The target was a two-component system response regulator from Desulfuromonas sp., possibly a single domain of it.

Target sequence: MERSRWPGMVRQLMAKTVLVVDDSASTRQTVTFVLGRSGYSVVAAIDGIDALRKIAEEPIDLIVTEVNMPNLSGVDFVEEVRKSEGCVDIPVIVLTIENDQKVRKRMKQLDCADWLEKPLKTESLLSSVESALANSGGKH

Starting antibody Fv (heavy chain H: and light chain L:, each numbered sequentially): VH: QVQLQQSDAELVKPGASVKISCKASGYLVEYYDMHWVKQKPEQGLEWIGYISLHYGDTKYNEKFKGKATLTADKSSSTAYMQLNSLTSEDSAVYFCKMNSSEYWGQGTTLTVSS VL: DIVMTQSQKFMSTSLGNRVSVTCKASQNVNDKVAWFQQKPGQSPKTLIYSADYRLSGVPDRFTGSGSGTDFTLTINNVQSEDLAEYFCQQHNSYPYTFGGGTKLEIK

Backbone model:
């Protein structure tokens, strides 16, 4: 009885979940703080492999990822996300110190919604997340 | 379940070479960097280097350059470490480990004895 | 090379207590410190990566903290299976380097 009232409304009332993928503890903590204050739920991963496991474990509404990480790089991680039919449309925001134009072009080809440079600017992150979620939500 | 299976213990003479293997099996293992670590009895741990199973690149501790050579077979997710010009100082337990994970091999004991 | 110092070689405690294992780097290693557990006769097991990230399957009574040069592994509610040696490692700069270890005894 209580469960039938909640399924769809619970999803609408629950915070959007953002996955932050970065091997830096300070970046994971900062993104969690900034987005958490704005009402997002934040899940953290330390590299692309850890991120793939997290995506398999729970629904993720948006990804914020570094490019240069140990094991699986951010580019190859996003390639794997785009291959998965359950995950192919998750908006991806890149947050990195990387400046290579070939990498930036590749991420745009993988349909990344934005490219943010470190050091992190709170307003840029919030605006980018808000915009990316608004565009993906229109596919209902 | 991720598992790292190393080759058996080796007893060798000074001046010989040995090749230790580490086979990774399980979900997503092909994407890991495989690290190698030396442990002498009642002593600390020393990092030797790594090889990426996915990209094939390597990095060595300068102390082990010339002593150790890291290779991999990507199709079998197997890493190899060759140790050359063995001396008694090379007697130790050698571990492989996957970086940023809890998984370590069982260790391979190398004994260099005249 | 960056020296990792674990000043306490031995620690003794009782079941249920809280213990802290410390590790000091000779220079800034940012957040790049891992913690390992090695039980007698066994391979090491990684507990914590990047200062505070607890790996899958590690009990939540293990917590990592610190940044810069000073790092701590805290074990809450110590259990009998926590009898082990604990090592830190910096993974900030090559070559990666380990602390000398801290042996935890349980009375």
């Amino acid at each position: 009885m209580e469960r039938s009232r909640w399924p769809g409304m619970v999803r609408q009332l629950m915070a959007k979940t953002v996955l932050v993928v970065d091997d830096s503890a300070s970046t994971r903590q900062t993104v969690t703080f900034v987005l958490g204050r704005s009402g997002y739920s934040v899940v953290a991963a330390i590299d692309g492999i850890d991120a793939l496991r997290k995506i398999a474990e729970e629904p993720i509404d948006l990804i914020v990822t570094e490019v240069n990480m140990p094991n699986l790089s951010g580019v190859d991680f996003v390639e794997e996300v785009r291959k998965s039919e359950g995950c192919v449309d998750i908006p991806v925001i890149v947050l990195t110190i990387e400046n290579d134009q070939k990498v930036r072009k590749r991420m745009k080809q993988l349909d990344c919604a934005d490219w943010l440079e470190k050091p992190l600017k709170t307003e840029s992150l919030l605006s980018s997340v808000e915009s990316a979620l608004a565009n993906s939500g229109g596919k209902h | 379940q991720v598992q790292l299976q190393q080759s058996d213990a080796e007893l060798v003479k000074p001046g010989a070479s040995v090749k230790i293997s580490c086979k990774a099996s399980g979900y997503l293992v092909e994407y890991y960097d495989m690290h190698w670590v030396k442990q002498k009895p009642e002593q600390g741990l020393e990092w030797i280097g790594y090889i990426s199973l996915h990209y094939g690149d390597t990095k060595y501790n300068e102390k082990f350059k010339g002593k150790a050579t890291l290779t991999a077979d990507k199709s079998s997710s197997t890493a190899y470490m060759q140790l050359n010009s063995l001396t008694s100082e090379d007697s130790a337990v050698y571990f492989c480990k996957m970086n940023s994970s809890e998984y370590w091999g069982q260790g391979t004991t190398l004994t260099v004895s005249s | 090379d960056i020296v990792m110092t674990q000043s306490q070689k031995f620690m003794s405690t009782s079941l249920g207590n809280r213990v802290s294992v410390t590790c000091k780097a000779s220079q800034n290693v940012n957040d790049k410190v891992a913690w390992f557990q090695q039980k007698p006769g066994q391979s090491p097991k990684t507990l914590i990566y990047s200062a505070d990230y607890r790996l899958s399957g590690v009990p939540d009574r293990f917590t990592g903290s610190g940044s810069g040069t000073d790092f701590t592994l805290t074990i809450n509610n110590v259990q009998s299976e926590d009898l082990a040696e604990y090592f830190c490692q910096q993974h900030n700069s090559y070559p990666y380097t380990f602390g000398g270890g801290t042996k935890l005894e349980i009375k």

All structures and effects described here were computed, and none was confirmed by experiment.

## Step 1: L:Tyr53Leu

L:Tyr53Leu, in CDR-L2, came out far behind the starting baseline in the prediction. The tyrosine had rested against target Ile46 and Asp50 and hydrogen-bonded to Asp50 and Lys54. With leucine, the antibody could not be placed reliably. Losing a hydroxyl that reached these charged helix residues was a plausible cause, and the baseline kept its tyrosine.

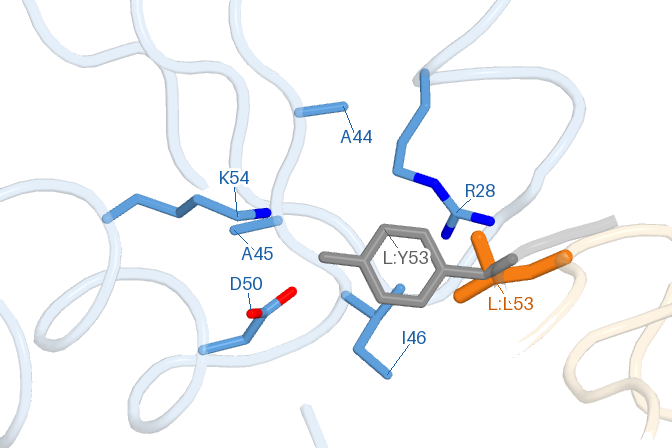
L:Tyr53Leu is shown near target Ile46, Asp50 and Lys54, with the old side chain gray, the new one orange and target residues blue. Throughout, dashed lines are the polar contacts of just the one model drawn; the text follows the consensus of the predictions, so the two can differ.

## Step 2: H:Tyr27Trp + H:Asn99His

The predicted effect of H:Tyr27Trp + H:Asn99His was positive, and the pair entered the baseline. In CDR-H1, tyrosine had only grazed target Arg53, whereas the larger tryptophan lay against Arg53 and Ala56 and bonded to Arg53 through its backbone. In CDR-H3, histidine kept the backbone hydrogen bond to target Asn71 and added contact with Pro70. The added packing may have outweighed the loss of hydrogen bonds from H:Ser100 to target Asp47 and Asn71, although neither change could be credited alone.

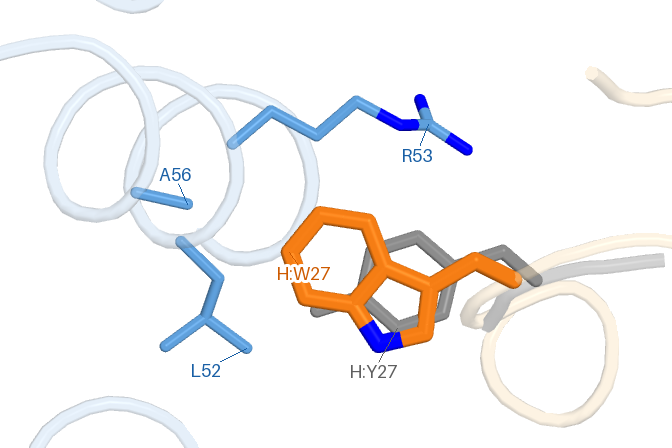
H:Tyr27Trp is shown with target Leu52, Arg53 and Ala56.

## Step 3: L:Asp31Glu

L:Asp31Glu, in CDR-L1, was predicted to be neutral and was not adopted. Aspartate had hydrogen-bonded to target Ser24 and the backbone of Ala25 and Ser26, while the longer glutamate only brushed Ala25. L:Lys32 also lost its bond to the target Asp23 backbone. A new hydrogen bond from L:Ser50 to target Arg28 may have compensated, or the lost contacts may have contributed little.

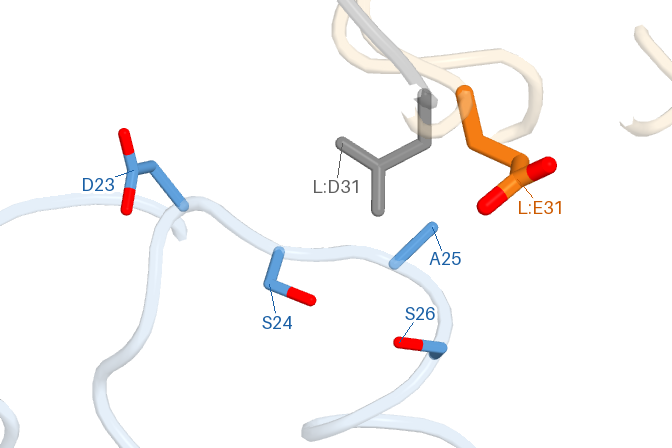
L:Asp31Glu is shown beside target Ser24, Ala25 and Ser26.

## Step 4: H:Tyr55Gly

The modelled interaction got weaker with H:Tyr55Gly, so the baseline stood. This CDR-H2 tyrosine had hydrogen-bonded to target Ser73, including its backbone, and had both touched and bonded to Asp76. Glycine made no lasting contact. Removing those polar interactions probably explained the decline, which new contact between H:His99 and target Asn71 did not offset.

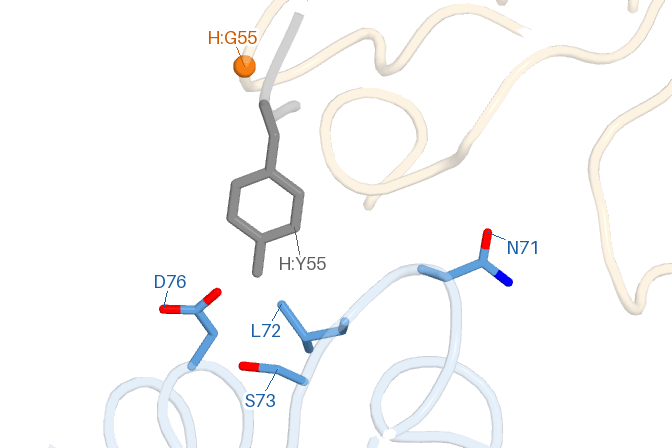
H:Tyr55Gly is shown with target Ser73 and Asp76.

## Step 5: L:Lys32Leu

L:Lys32Leu was predicted to destabilize the complex and was dropped. The CDR-L1 lysine had formed a salt bridge with target Asp23 and a hydrogen bond to its backbone. Leucine, uncharged and unable to donate a side-chain hydrogen bond, hardly reached that residue, and framework L:Tyr49 lost contact with target Ile46. The acidic loop residue appeared to favor a positively charged partner.

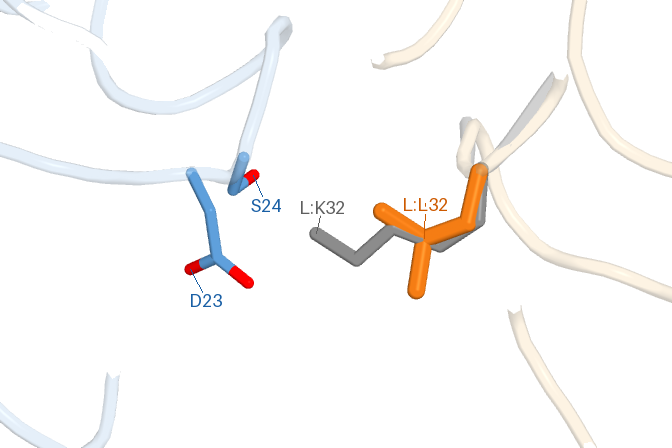
L:Lys32Leu is shown next to target Asp23 and Ser24.

## Step 6: H:Leu28Thr

H:Leu28Thr was predicted to be very harmful, leaving the baseline as it was. The CDR-H1 leucine had nestled against Ile49 and Leu52 on a target helix, and the threonine variant gave no dependable binding arrangement. A shorter, more polar side chain probably fitted this hydrophobic patch poorly.

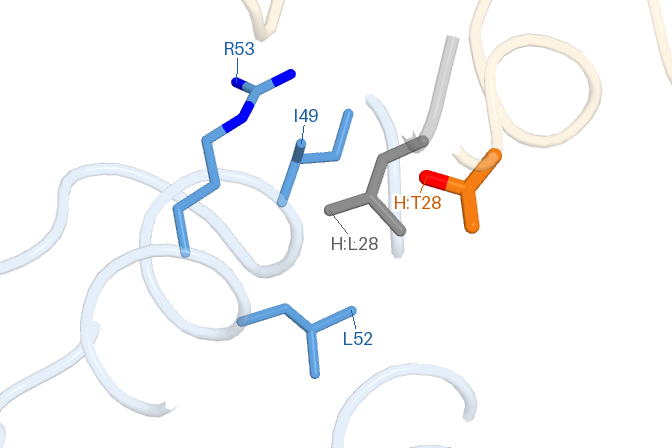
H:Leu28Thr, laid onto the earlier design's pose, is shown with target Ile49, Leu52 and Arg53.

## Step 7: H:Ser100Asn

With H:Ser100Asn the modelled interaction got stronger, and this variant became the baseline. The CDR-H3 serine had been left touching only target Ile46. Asparagine preserved that contact and hydrogen-bonded to Asp47, restoring a link lost in step 2. Its longer amide side chain likely suited the distance to this acidic loop residue. The gain came even though H:Tyr32 lost contact with target Asn71 and L:Tyr49 with target Ile46.

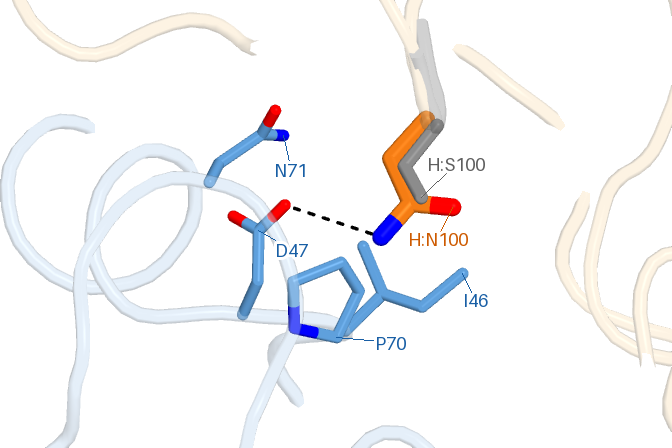
H:Ser100Asn is shown with target Ile46, Asp47, Pro70 and Asn71.

## Step 8: H:Asp33Gln

H:Asp33Gln, in CDR-H1, came out about level in the prediction and was not carried forward. Glutamine retained the hydrogen bond from its own backbone to target Asn71 but lacked the one aspartate had made to the Asn71 backbone. Neither that bond nor the negative charge seemed essential here.

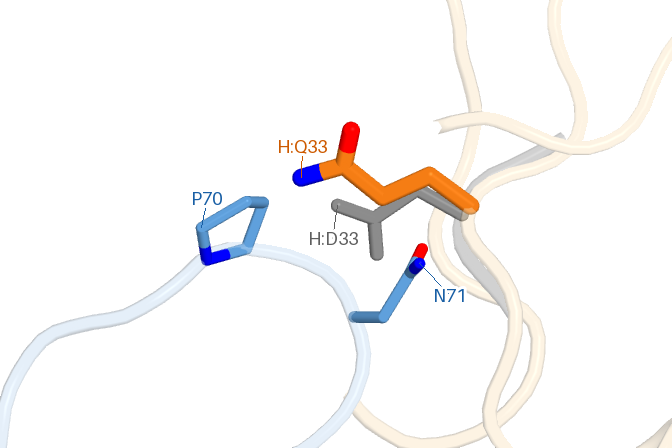
H:Asp33Gln is shown near target Pro70 and Asn71.

## Step 9: H:Asp33Arg + L:Tyr53Gln

H:Asp33Arg + L:Tyr53Gln had a strongly negative predicted effect, and neither change was kept. Arginine held the bond from its backbone to target Asn71 and gained contact with Pro70, but lost the bond to the Asn71 backbone. L:Tyr53 had by then been lying against target Arg28, Ala45, Ile46 and Asp50, with hydrogen bonds to Asp50, Lys54 and the Ala44 backbone. Glutamine merely skimmed Arg28 and Gln29.

H:Tyr31 also lost its packing against target Glu80, as did L:Asp31 against Ser24 and Ala25. Removal of the tyrosine was a likely contributor, given step 1, but the pairing left the share of each change unresolved.

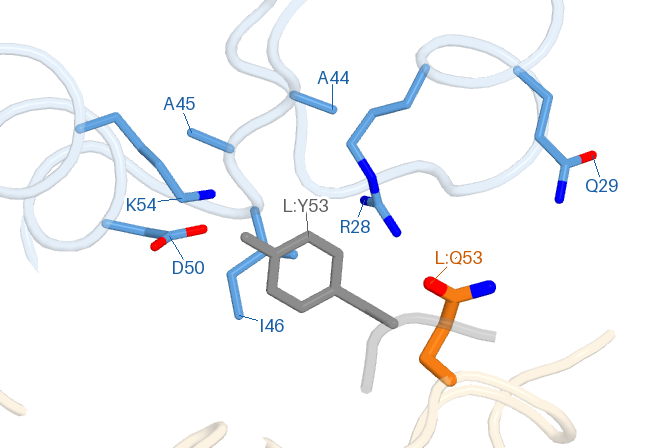
L:Tyr53Gln is shown with target Arg28, Gln29, Ile46, Asp50 and Lys54.

## Step 10: H:Tyr32Lys + H:Tyr103Phe

The prediction put H:Tyr32Lys + H:Tyr103Phe far behind the baseline, which was retained. H:Tyr32, in CDR-H1, had contacted target Ile49 and hydrogen-bonded to Arg53, while H:Tyr103, in CDR-H3, had only lightly touched Arg53. No trustworthy model of the complex emerged for the variant. Replacing an aromatic ring with a positive charge near Arg53 could have been unfavorable, though the two changes were not tested separately.

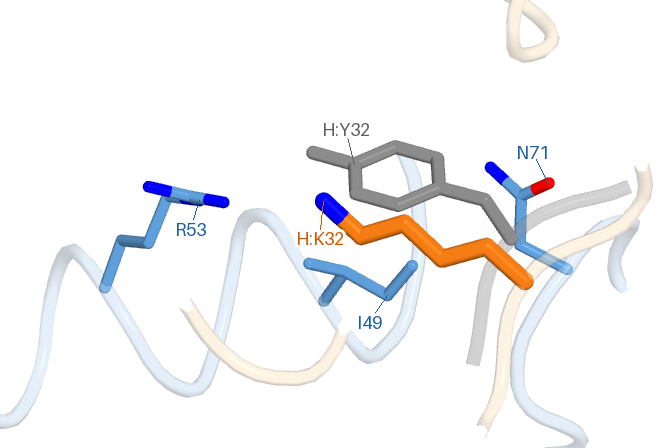
H:Tyr32Lys, laid onto the earlier design's pose, is shown with target Ile49, Arg53 and Asn71.

## Step 11: H:Leu28Tyr

H:Leu28Tyr was predicted to be harmful and was set aside. Leucine had contacted target Ile49, Leu52 and Arg53, and tyrosine kept only Leu52 while adding a hydrogen bond to Glu80. Neighboring H:Trp27 gained contact with target Leu52 but lost Ala56 and its backbone bond to Arg53. Together with step 6, this suggested that the patch preferred a medium-sized aliphatic side chain to a smaller polar or bulkier aromatic one.

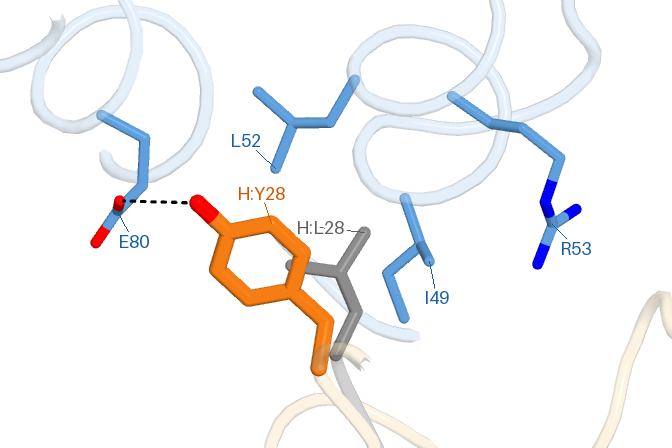
H:Leu28Tyr is shown among target Ile49, Leu52, Arg53 and Glu80.

## Step 12: H:Asn100Ile

The modelled interaction became much weaker with H:Asn100Ile, and asparagine stayed in the baseline. Isoleucine maintained contact with target Ile46 and added Pro70, but could not hydrogen-bond to Asp47. Serine had also lacked that bond before step 7, and the larger nonpolar group may have carried the further cost of shielding a carboxylate from water without giving it a partner.

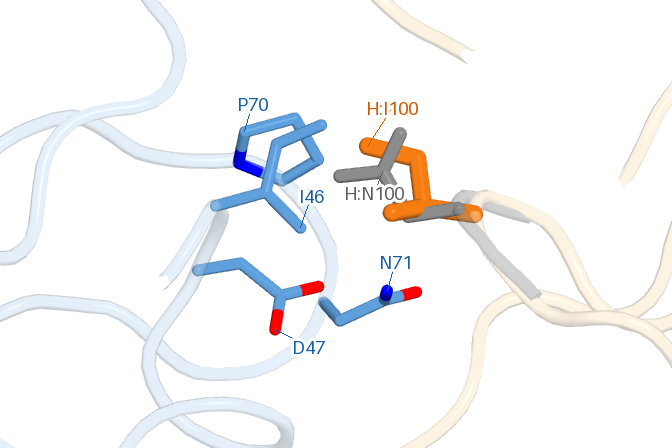
H:Asn100Ile is shown with target Ile46, Asp47 and Pro70.

## Step 13: H:Tyr31Arg

For H:Tyr31Arg, in CDR-H1, the predicted effect was negative, so the change was discarded. Tyrosine had lain against target Ile49, Leu72 and Glu80 and hydrogen-bonded to Glu80. Arginine kept Ile49 and formed a salt bridge with Glu80, but lost the rest of the packing. Elsewhere, H:Trp27 lost its backbone bond to target Arg53, and L:Tyr49 regained target Ile46. The charge pair apparently could not replace the fit of the ring.

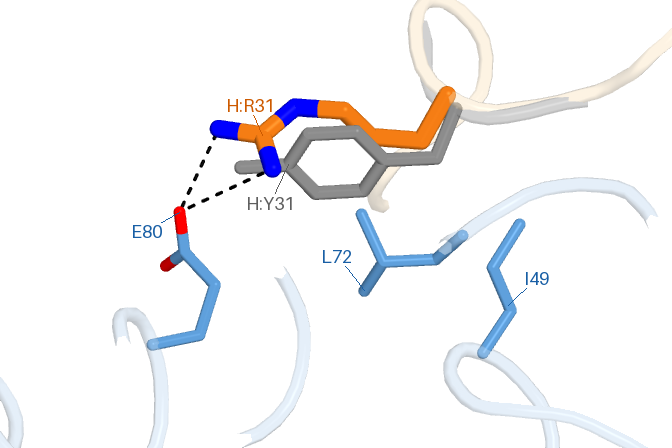
H:Tyr31Arg is shown with target Ile49, Leu72 and Glu80.

## Step 14: L:Tyr53Phe

L:Tyr53Phe was predicted to destabilize the complex severely and was not taken up. Phenylalanine preserved the ring but lacked the hydroxyl, the side-chain group able to bond to target Asp50, Lys54 and the Ala44 backbone. The position of the antibody became uncertain, as it had with leucine. Since the glutamine-containing variant had also fared poorly, the site appeared to need a hydroxyl held in place by an aromatic ring.

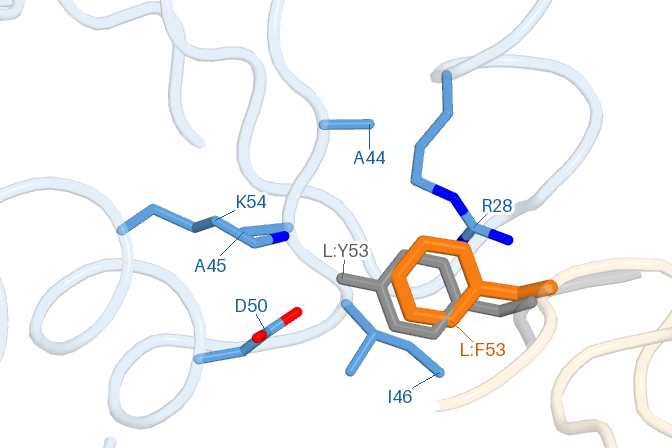
L:Tyr53Phe, laid onto the earlier design's pose, is shown with target Ala44, Ile46, Asp50 and Lys54.

## Step 15: L:Ala51Leu

L:Ala51Leu came out ahead in the prediction and joined the baseline. The CDR-L2 alanine had made no consistent contact, whereas leucine reached Ala25 on a target helix. L:Ser50 gained hydrogen bonds to target Arg28 and L:Tyr49 recovered contact with Ile46, while L:Asp31 lost its packing against Ser24 and Ala25 and its bond to the Ala25 backbone. The benefit may have reflected both the new nonpolar contact and a better-seated CDR-L2.

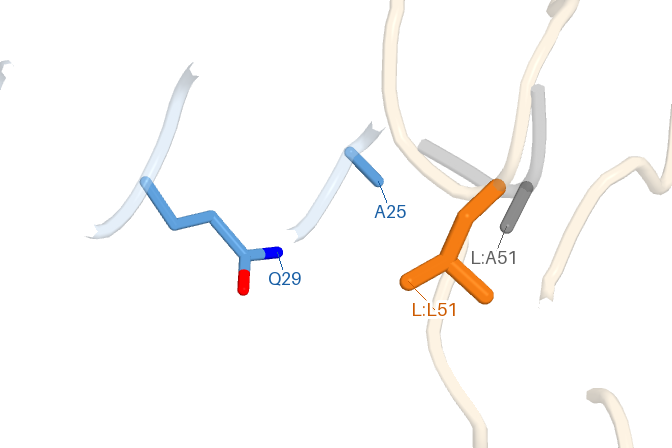
L:Ala51Leu is shown near target Ala25 and Gln29.

## Step 16: H:Tyr55Phe

H:Tyr55Phe came out behind in the prediction, and the baseline was unchanged. Phenylalanine lost the hydrogen bonds to target Ser73 and Asp76 and made only marginal contact with Asp76. Because both glycine and phenylalanine weakened the modelled interaction, the hydroxyl seemed to supply much of the value of this tyrosine.

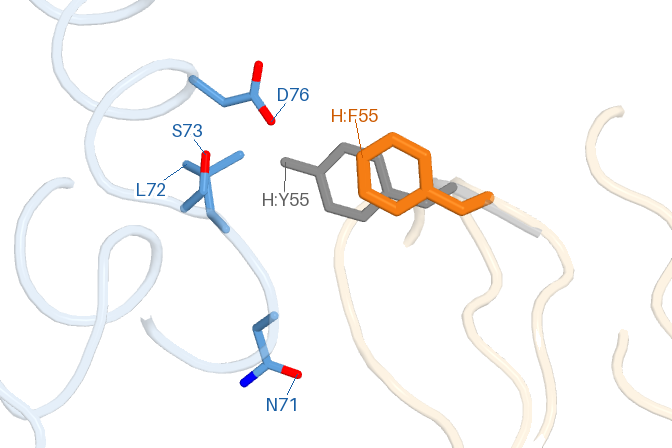
H:Tyr55Phe is shown beside target Ser73 and Asp76.

## Final design

The best design carried H:Tyr27Trp + H:Asn99His + H:Ser100Asn + L:Ala51Leu. It came out far ahead of the starting antibody in the prediction, with a confidently modelled interface.

Final sequence: VH: QVQLQQSDAELVKPGASVKISCKASGWLVEYYDMHWVKQKPEQGLEWIGYISLHYGDTKYNEKFKGKATLTADKSSSTAYMQLNSLTSEDSAVYFCKMHNSEYWGQGTTLTVSS VL: DIVMTQSQKFMSTSLGNRVSVTCKASQNVNDKVAWFQQKPGQSPKTLIYSLDYRLSGVPDRFTGSGSGTDFTLTINNVQSEDLAEYFCQQHNSYPYTFGGGTKLEIK

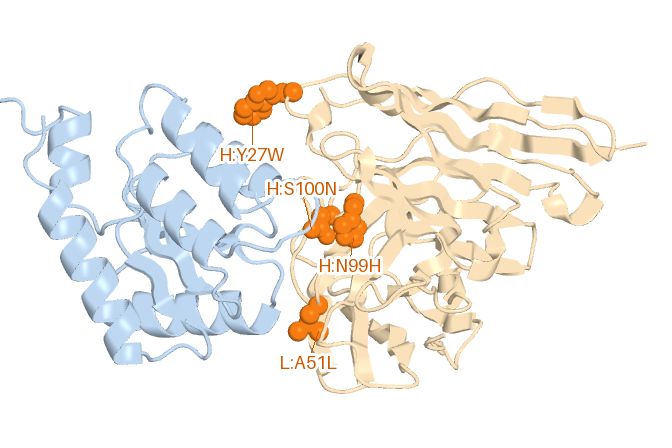
The whole final complex is shown with the target pale blue, the binder pale orange and the side chains that differ from the start as orange spheres.

## What the predictions favored

On the light chain, the predictions favored tyrosine at L:53, with its ring against target Ile46 and its hydroxyl toward Asp50 and Lys54. They also favored a positive charge at L:32 for target Asp23 and a nonpolar side chain at L:51 long enough to reach Ala25. L:Asp52 paired with target Arg28 in both the starting and final models but was never varied.

On the heavy chain, the target surface formed by Ile49, Leu52 and Leu72 was best matched by leucine at H:28 and tyrosine at H:31. Its polar surroundings favored hydrogen-bonding side chains: asparagine at H:100 for target Asp47 and tyrosine at H:55 for Ser73 and Asp76. H:Trp27 and H:His99 extended the packing to target Ala56 and Pro70, respectively, and were supported only as a pair. H:Tyr32 contacted target Ile49 and Arg53, but its role was not isolated. L:31 and H:33 each tolerated a conservative replacement.

The predictions argued against removing the hydroxyl at L:53 or H:55, placing nonpolar side chains at L:32 or H:100 opposite target aspartates, and giving up established packing at H:28 or H:31 for a new polar bond to target Glu80.